Student: Here is the target, a carrier domain-containing protein from Bowmanella: MDIQTKLTELLSNVLSRPATDFNADTRLLGEMPDFDSMALMLLLTEVSQSFSLEVQDAGFDSETFYSVATLTDFIKKAKANA
And here is the starting antibody Fv, heavy chain then light: VH: QVQLVQSGAEVKKPGASVKVSCKASGYTFTDYTINWVRQAPGQGLEWIGVIFPEFSFTWLDQKFKDRVTITVDKSTSTAYMELSSLRSEDTAVYYCARYDLEEPKLDYWGQGTLVTVSS VL: EIVLTQSPATLSLSPGERATLSCRASESLTNDDYKRLNWFQQKPGQPPKLLIHAASTLESGVPSRFSGSGSGTDFTLTISSLEPEDFAVYFCQQALGIPLTFGGGTKVEIK

A model of the two together, with the target as the first chain:
Amino acid sequence: MDIQTKLTELLSNVLSRPATDFNADTRLLGEMPDFDSMALMLLLTEVSQSFSLEVQDAGFDSETFYSVATLTDFIKKAKANA
Amino acid sequence: QVQLVQSGAEVKKPGASVKVSCKASGYTFTDYTINWVRQAPGQGLEWIGVIFPEFSFTWLDQKFKDRVTITVDKSTSTAYMELSSLRSEDTAVYYCARYDLEEPKLDYWGQGTLVTVSS
Amino acid sequence: EIVLTQSPATLSLSPGERATLSCRASESLTNDDYKRLNWFQQKPGQPPKLLIHAASTLESGVPSRFSGSGSGTDFTLTISSLEPEDFAVYFCQQALGIPLTFGGGTKVEIK
């Protein structure tokens, strides 16, 4: 399963939305009203676990969560450098 | 009981930096976020940024993005906020506050740290 | 960024009177029936004190003379009968978006 598809499944679960709500261009932080601080905490937890990342070491910030594409690209880079 | 204890008042000159600490106790530090808020004399409250201690993930208000660094030391349950390139308009009381993610609220606040910037 | 507008800026009243404070948001603060509007009290030299979260839920230890109501973009804090210790500044704060934002405050002062 590619990184974007896996991320889309995590977003679907965290936000209780169908996976079809998400594509590469989907804006996340600052655009979706239900993407709040709790959702962000849950998503950070799921990304850490599902991709085996040390989030505190990877350098995630608010710009990382701009869109599905930016988050996917960041995860790809973080895994390549792990 | 939940407590947030901040470092003492600071007097700084323009162009210097200040680092304020916020030691948390009485709860599981990584289960809550720490927000930084300031209040200039006679003014309202201004949000600076937040840190998710579990992940050292930060989100800063755009106006502070180039001058503020927020960090944590999980081993001491302490958050830090550093503001650089100080100006006179940065004179304010700086607060740390705990945010309850499940009941979206800033429920516990530090006592405040007065930072005075004068030449 | 969600803007909160409080009115009036100053409310001059006597002890025993009813105080009604308004907070209007630039967008709806209700998400899944959860109302993400909080109220704080602040006295000189002290940090803000949380009174109410979720528009109407009183924090532990807050007197029952305080109540909150409203939904969508319009919210109200009511103090049914002012006590001397209630003369302070009151802020609303939204917890829907990041950044968290505060209203400009309403000062409740002795007439």
Where on the target does it sit?

Tutor: In the model, it covers a groove of greasy residues with an acidic rim. Each antibody chain is numbered straight along its own sequence. From CDR-H2, heavy F52, F55 and F57 lie against target residues such as L40, M41, L44, V55 and F60, and heavy W59 reaches L29. From CDR-H3, heavy Y99 touches S37, L101 touches S37, M38 and M41, and E102 touches M38. On the light chain, R36 forms a salt bridge with target D36, and I98 rests on S37. Both the structures and the binding outcomes here are calculated; nobody has measured them.

Student: The first candidate changes heavy S56N, in CDR-H2. S56 only grazes target Q56. Does a longer polar side chain matter?

Tutor: The change is predicted to be neutral, so the reference stays as it is. N56 does settle against Q56, but swapping one small polar contact for a slightly fuller one probably adds little.

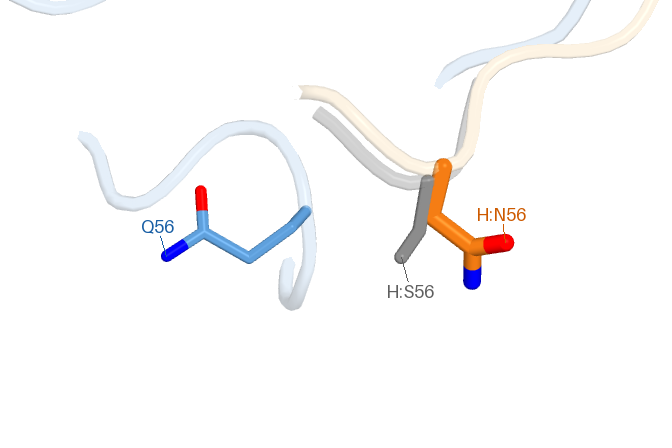
Heavy S56N beside target Q56, with the old side chain in gray, the new one in orange and the target in blue. Throughout, dashed lines are the polar contacts of just the one model drawn; the discussion ignores those that don't recur across predictions.

Student: Next, two changes together: heavy F55L and light I98Q. F55 sits among M41, L44, T45 and V55, while I98, in CDR-L3, touches S37.

Tutor: This candidate is predicted to bind more weakly, and the reference is kept. The model gives no reliable placement for either new side chain, so the contacts can't explain the loss, and the pair can't be separated here.

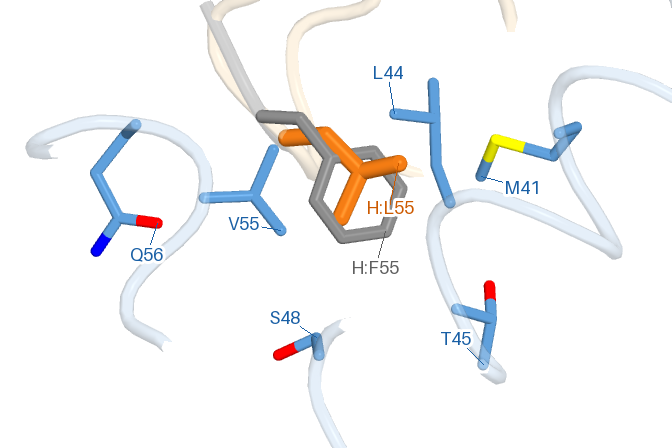
Heavy F55L laid onto the earlier design's pose, near target M41, L44, T45, S48, V55 and Q56.

Student: Now light P99R, at the end of CDR-L3. P99 has no steady contact with the target.

Tutor: It is predicted to improve binding by a large margin and becomes the reference. R99 has no steady contact either, but its neighbor I98 now also reaches L29, D36 and L40. A positive charge near an acidic rim may help at a distance, though that is only an inference.

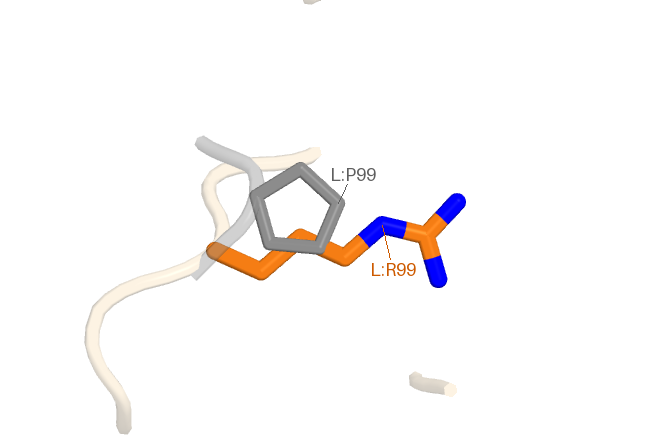
Light P99R, with no target residue close enough to be drawn.

Student: With R99 in place, the next candidate combines heavy F57V and light N31H. F57 covers L40, L44, F60, D61, S62 and F65; N31, in CDR-L1, touches D34.

Tutor: The pair is expected to hurt, so the reference doesn't move. V57 keeps only L44, while H31 touches both P33 and D34. The shrunken side chain at 57 is the likelier culprit, but the two changes aren't tested apart.

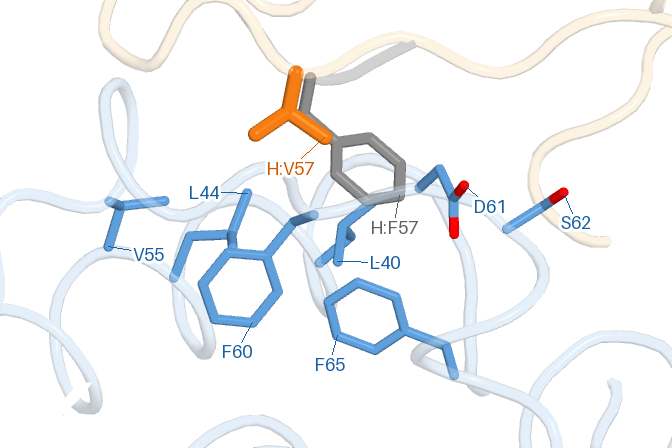
Heavy F57V among target L40, L44, V55, F60, D61, S62 and F65.

Student: Then heavy S56N returns, this time with light N31L. The old residues are the same: S56 grazing Q56, and N31 against D34.

Tutor: Together they are predicted to bind more tightly, and both are carried forward. N56 rests on Q56, and L31 touches P33 as well as D34. S56N alone made no difference earlier, so L31 is the better suspect, perhaps because a nonpolar side chain suits the proline.

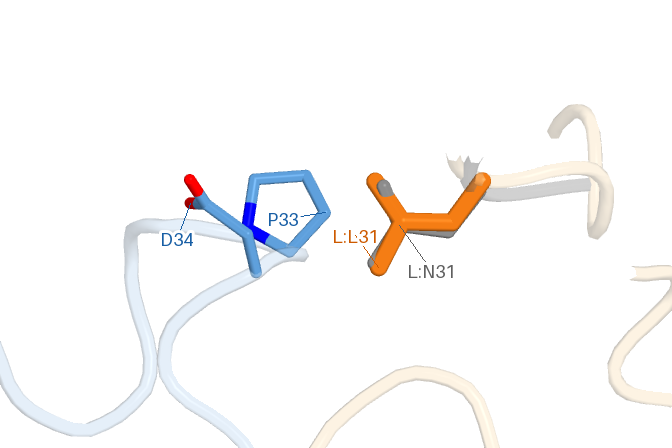
Light N31L beside target P33 and D34.

Student: What about light I98V? In the current reference, I98 touches L29, D36, S37 and L40.

Tutor: Binding is predicted to be about the same, and the reference keeps I98. V98 holds L29 and D36 but gives up S37 and L40. Both side chains are nonpolar, which may be what counts most here.

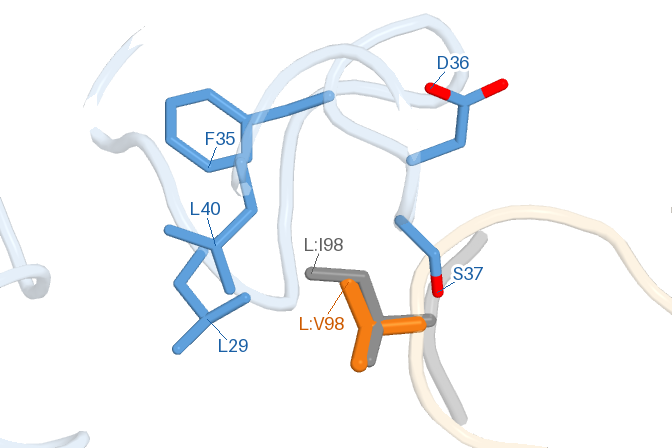
Light I98V near target L29, F35, D36, S37 and L40.

Student: Heavy N56A would trim away the asparagine that was just carried forward. It touches Q56.

Tutor: That, too, is predicted to make no real difference, and N56 stays in the reference. A56 only brushes Q56. Losing the contact costs nothing noticeable, which strengthens the case that L31 brought the earlier gain.

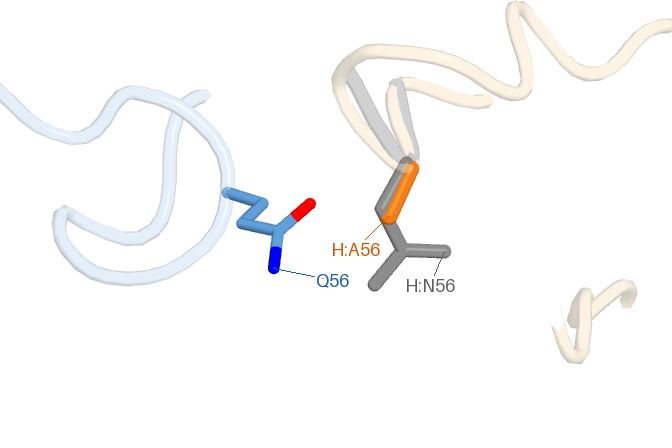
Heavy N56A beside target Q56.

Student: Heavy F55K puts a charged side chain where the phenylalanine meets M41, L44, T45 and V55.

Tutor: The candidate is predicted to bind worse, and F55 remains. K55 holds on to L44 alone, and N56 lets go of Q56. A likely reason is that a charged lysine is poorly suited to such a greasy pocket.

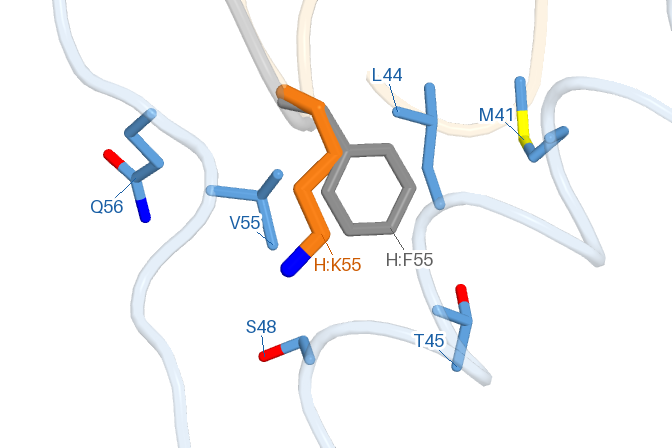
Heavy F55K among target M41, L44, T45, S48, V55 and Q56.

Student: One position earlier, heavy E54R reverses a charge. E54 only grazes Q56.

Tutor: This one is predicted to be beneficial, and R54 joins the reference. It lies against M41, even though N56 loses Q56 and F57 loses L44 and D61. Since contacts are both won and lost, the gain may owe something to replacing a negative charge with a positive one opposite an acidic protein.

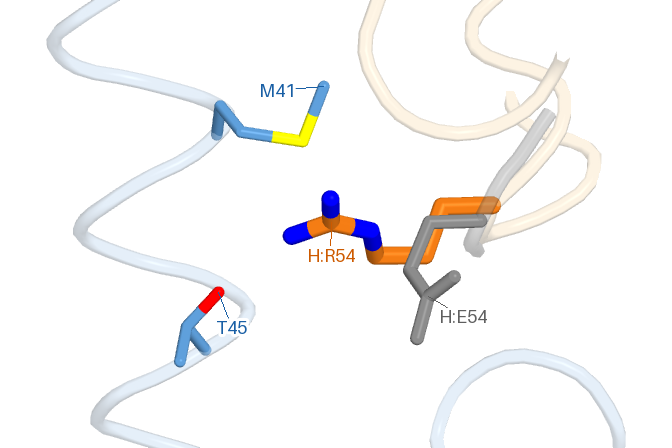
Heavy E54R near target M41 and T45.

Student: Light I98V comes back, now paired with light D32N in CDR-L1. D32 has no steady contact, and I98 still touches L29, D36, S37 and L40.

Tutor: The pair is predicted to improve binding, so N32 and V98 both enter the reference. N32 makes no steady contact, and V98 keeps L29 and D36. I98V was neutral by itself, which points toward D32N. Removing a negative charge near the acidic rim could ease repulsion.

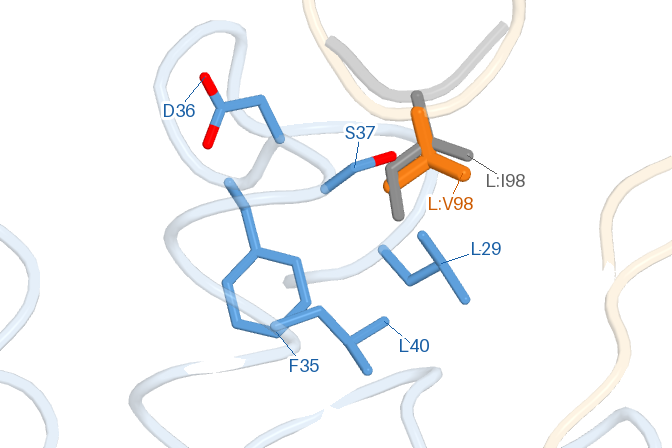
Light I98V near target L29, F35, D36, S37 and L40.

Student: Now heavy F57I with heavy L101V. F57 currently touches L29, L40, F60 and F65; L101 touches S37, M38 and M41.

Tutor: Binding is predicted to be much weaker, and the reference is unchanged. V101 keeps all three of its contacts, whereas I57 touches only L44 and F60, and R54 comes off M41. Suspicion falls on the lost aromatic ring at 57, as it did with F57V, but again a second change is present.

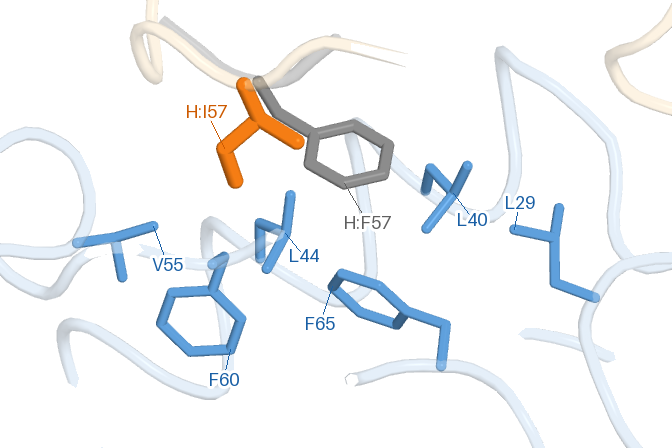
Heavy F57I among target L29, L40, L44, V55, F60 and F65.

Student: The next pair is heavy Y99F and light L31F. Y99 touches S37, and L31 touches P33 and D34.

Tutor: It is expected to hurt badly, so neither change is kept. F99 still touches S37, while F31 keeps D34 but loses P33. Those small shifts don't account for so large a drop, and this candidate can't say which change is to blame.

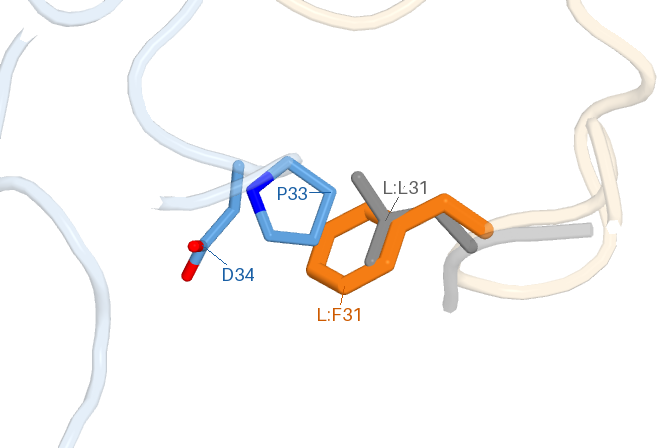
Light L31F beside target P33 and D34.

Student: Heavy Y99G tests one of those positions alone, removing the side chain that meets S37.

Tutor: It is predicted to impair binding severely, and Y99 stays. G99 has no steady contact with the target, although F57 and W59 pick up contacts at D61 and S62. Those evidently don't compensate, probably because glycine has no side chain to fill the space the tyrosine leaves.

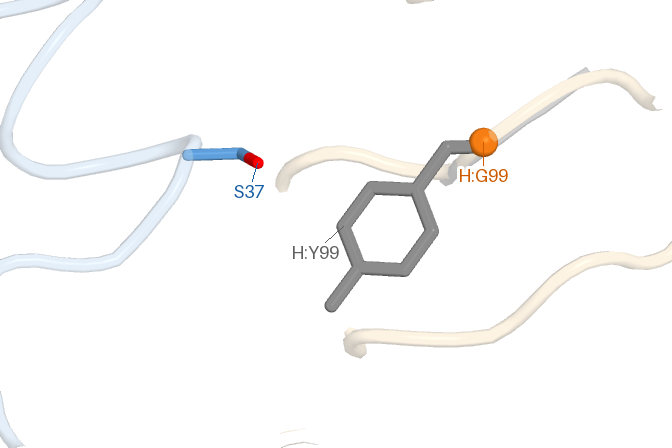
Heavy Y99G beside target S37.

Student: Turning to CDR-L3, light L96Y and light G97E go in together. L96 grazes P33, and the backbone of G97 forms a hydrogen bond with that of P33.

Tutor: The pair is predicted to be strongly deleterious, and the reference holds. Y96 settles on P33 and D34, but the backbone hydrogen bond at 97 is gone, and E97 merely grazes G30, F35 and D36. Putting a negative charge near D36 is a plausible cause, though L96Y may share the blame.

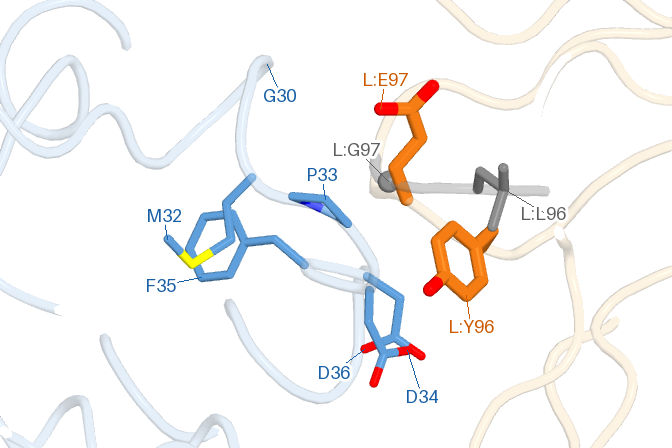
Light L96Y and G97E near target G30, M32, P33, D34, F35 and D36.

Student: Heavy F55L was paired with another change before. What does it do alone, with F55 still on M41, L44, T45 and V55?

Tutor: Alone, it is predicted to bind more weakly, so F55 is retained. L55 touches M41, L44 and F60 but misses T45 and V55. Leucine is nonpolar too, so the smaller, non-aromatic shape is the likely shortfall.

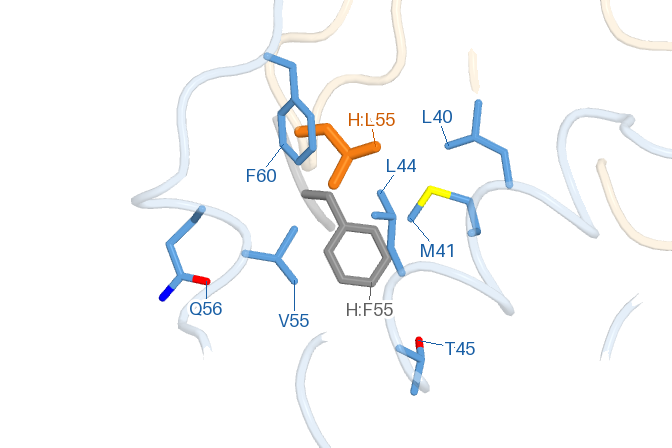
Heavy F55L among target L40, M41, L44, T45, V55, Q56 and F60.

Student: And light L96Y with light V98I? L96 grazes P33, and V98 touches L29 and D36.

Tutor: That candidate is predicted to bind worse, and the reference stands. Y96 rests on P33, but L31 loses its own contact there, and I98 keeps only L29. Valine and isoleucine scored alike at 98 earlier, so the bulkier Y96 is the likelier problem, without being proven so.

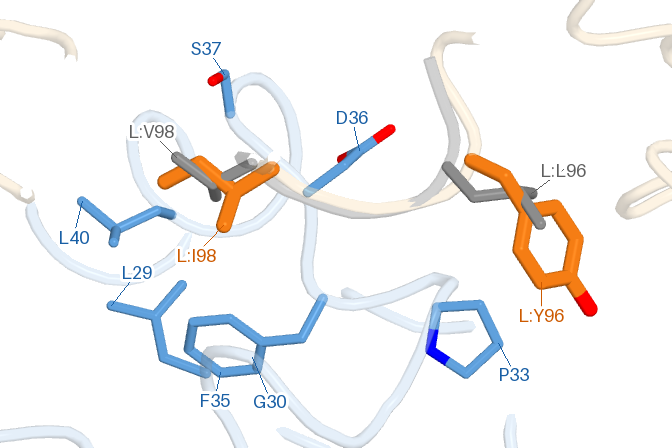
Light L96Y and V98I near target L29, G30, P33, F35, D36, S37 and L40.

Student: Which design is the best overall, then?

Tutor: It is the reference that came out of the D32N and I98V pair. It carries heavy E54R and S56N, and light N31L, D32N, I98V and P99R, and it is predicted to bind far better than the start. Its sequence, heavy chain then light: VH: QVQLVQSGAEVKKPGASVKVSCKASGYTFTDYTINWVRQAPGQGLEWIGVIFPRFNFTWLDQKFKDRVTITVDKSTSTAYMELSSLRSEDTAVYYCARYDLEEPKLDYWGQGTLVTVSS VL: EIVLTQSPATLSLSPGERATLSCRASESLTLNDYKRLNWFQQKPGQPPKLLIHAASTLESGVPSRFSGSGSGTDFTLTISSLEPEDFAVYFCQQALGVRLTFGGGTKVEIK

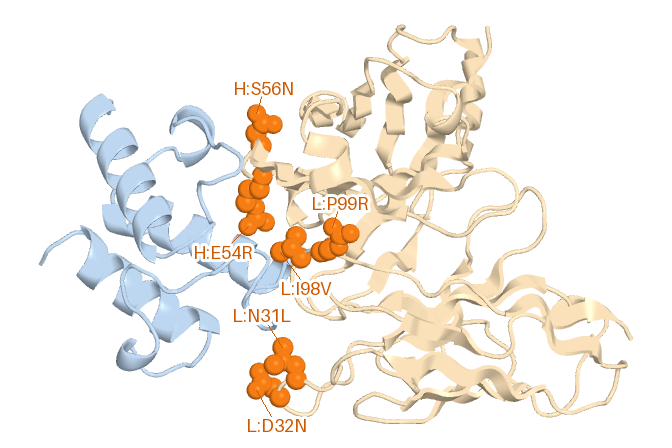
The whole final complex, with the target in pale blue, the binder in pale orange and the side chains that differ from the start as orange spheres.

Student: What does this target seem to want from a binder?

Tutor: First, the predictions favor large aromatic side chains from CDR-H2 in the greasy groove. Heavy F55 is the clearest case: leucine and lysine both do worse there, against M41, L44, T45 and V55. Heavy F57 probably belongs with it, since valine and isoleucine both appear in weaker candidates, though never alone.

Second, they favor keeping heavy Y99 against S37. Glycine there is very costly; whether phenylalanine would serve is unsettled.

Third, on the light chain, leucine at 31 looks well suited to P33 and D34. Position 98 accepts valine or isoleucine against L29 and D36. G97, with its backbone hydrogen bond to P33, is best left alone, and tyrosine at 96 is best avoided, although both warnings rest on paired changes.

Fourth, charge seems to matter around the acidic rim. Arginine at heavy 54 and light 99 is favored, and losing the negative charge at light 32 probably helps. Light R36 keeps its modelled salt bridge with D36 throughout and is worth preserving. New acidic residues facing D34 and D36 look unwise.

Finally, heavy 56 appears tolerant: serine, asparagine and alanine are predicted to perform alike, so effort is better spent elsewhere.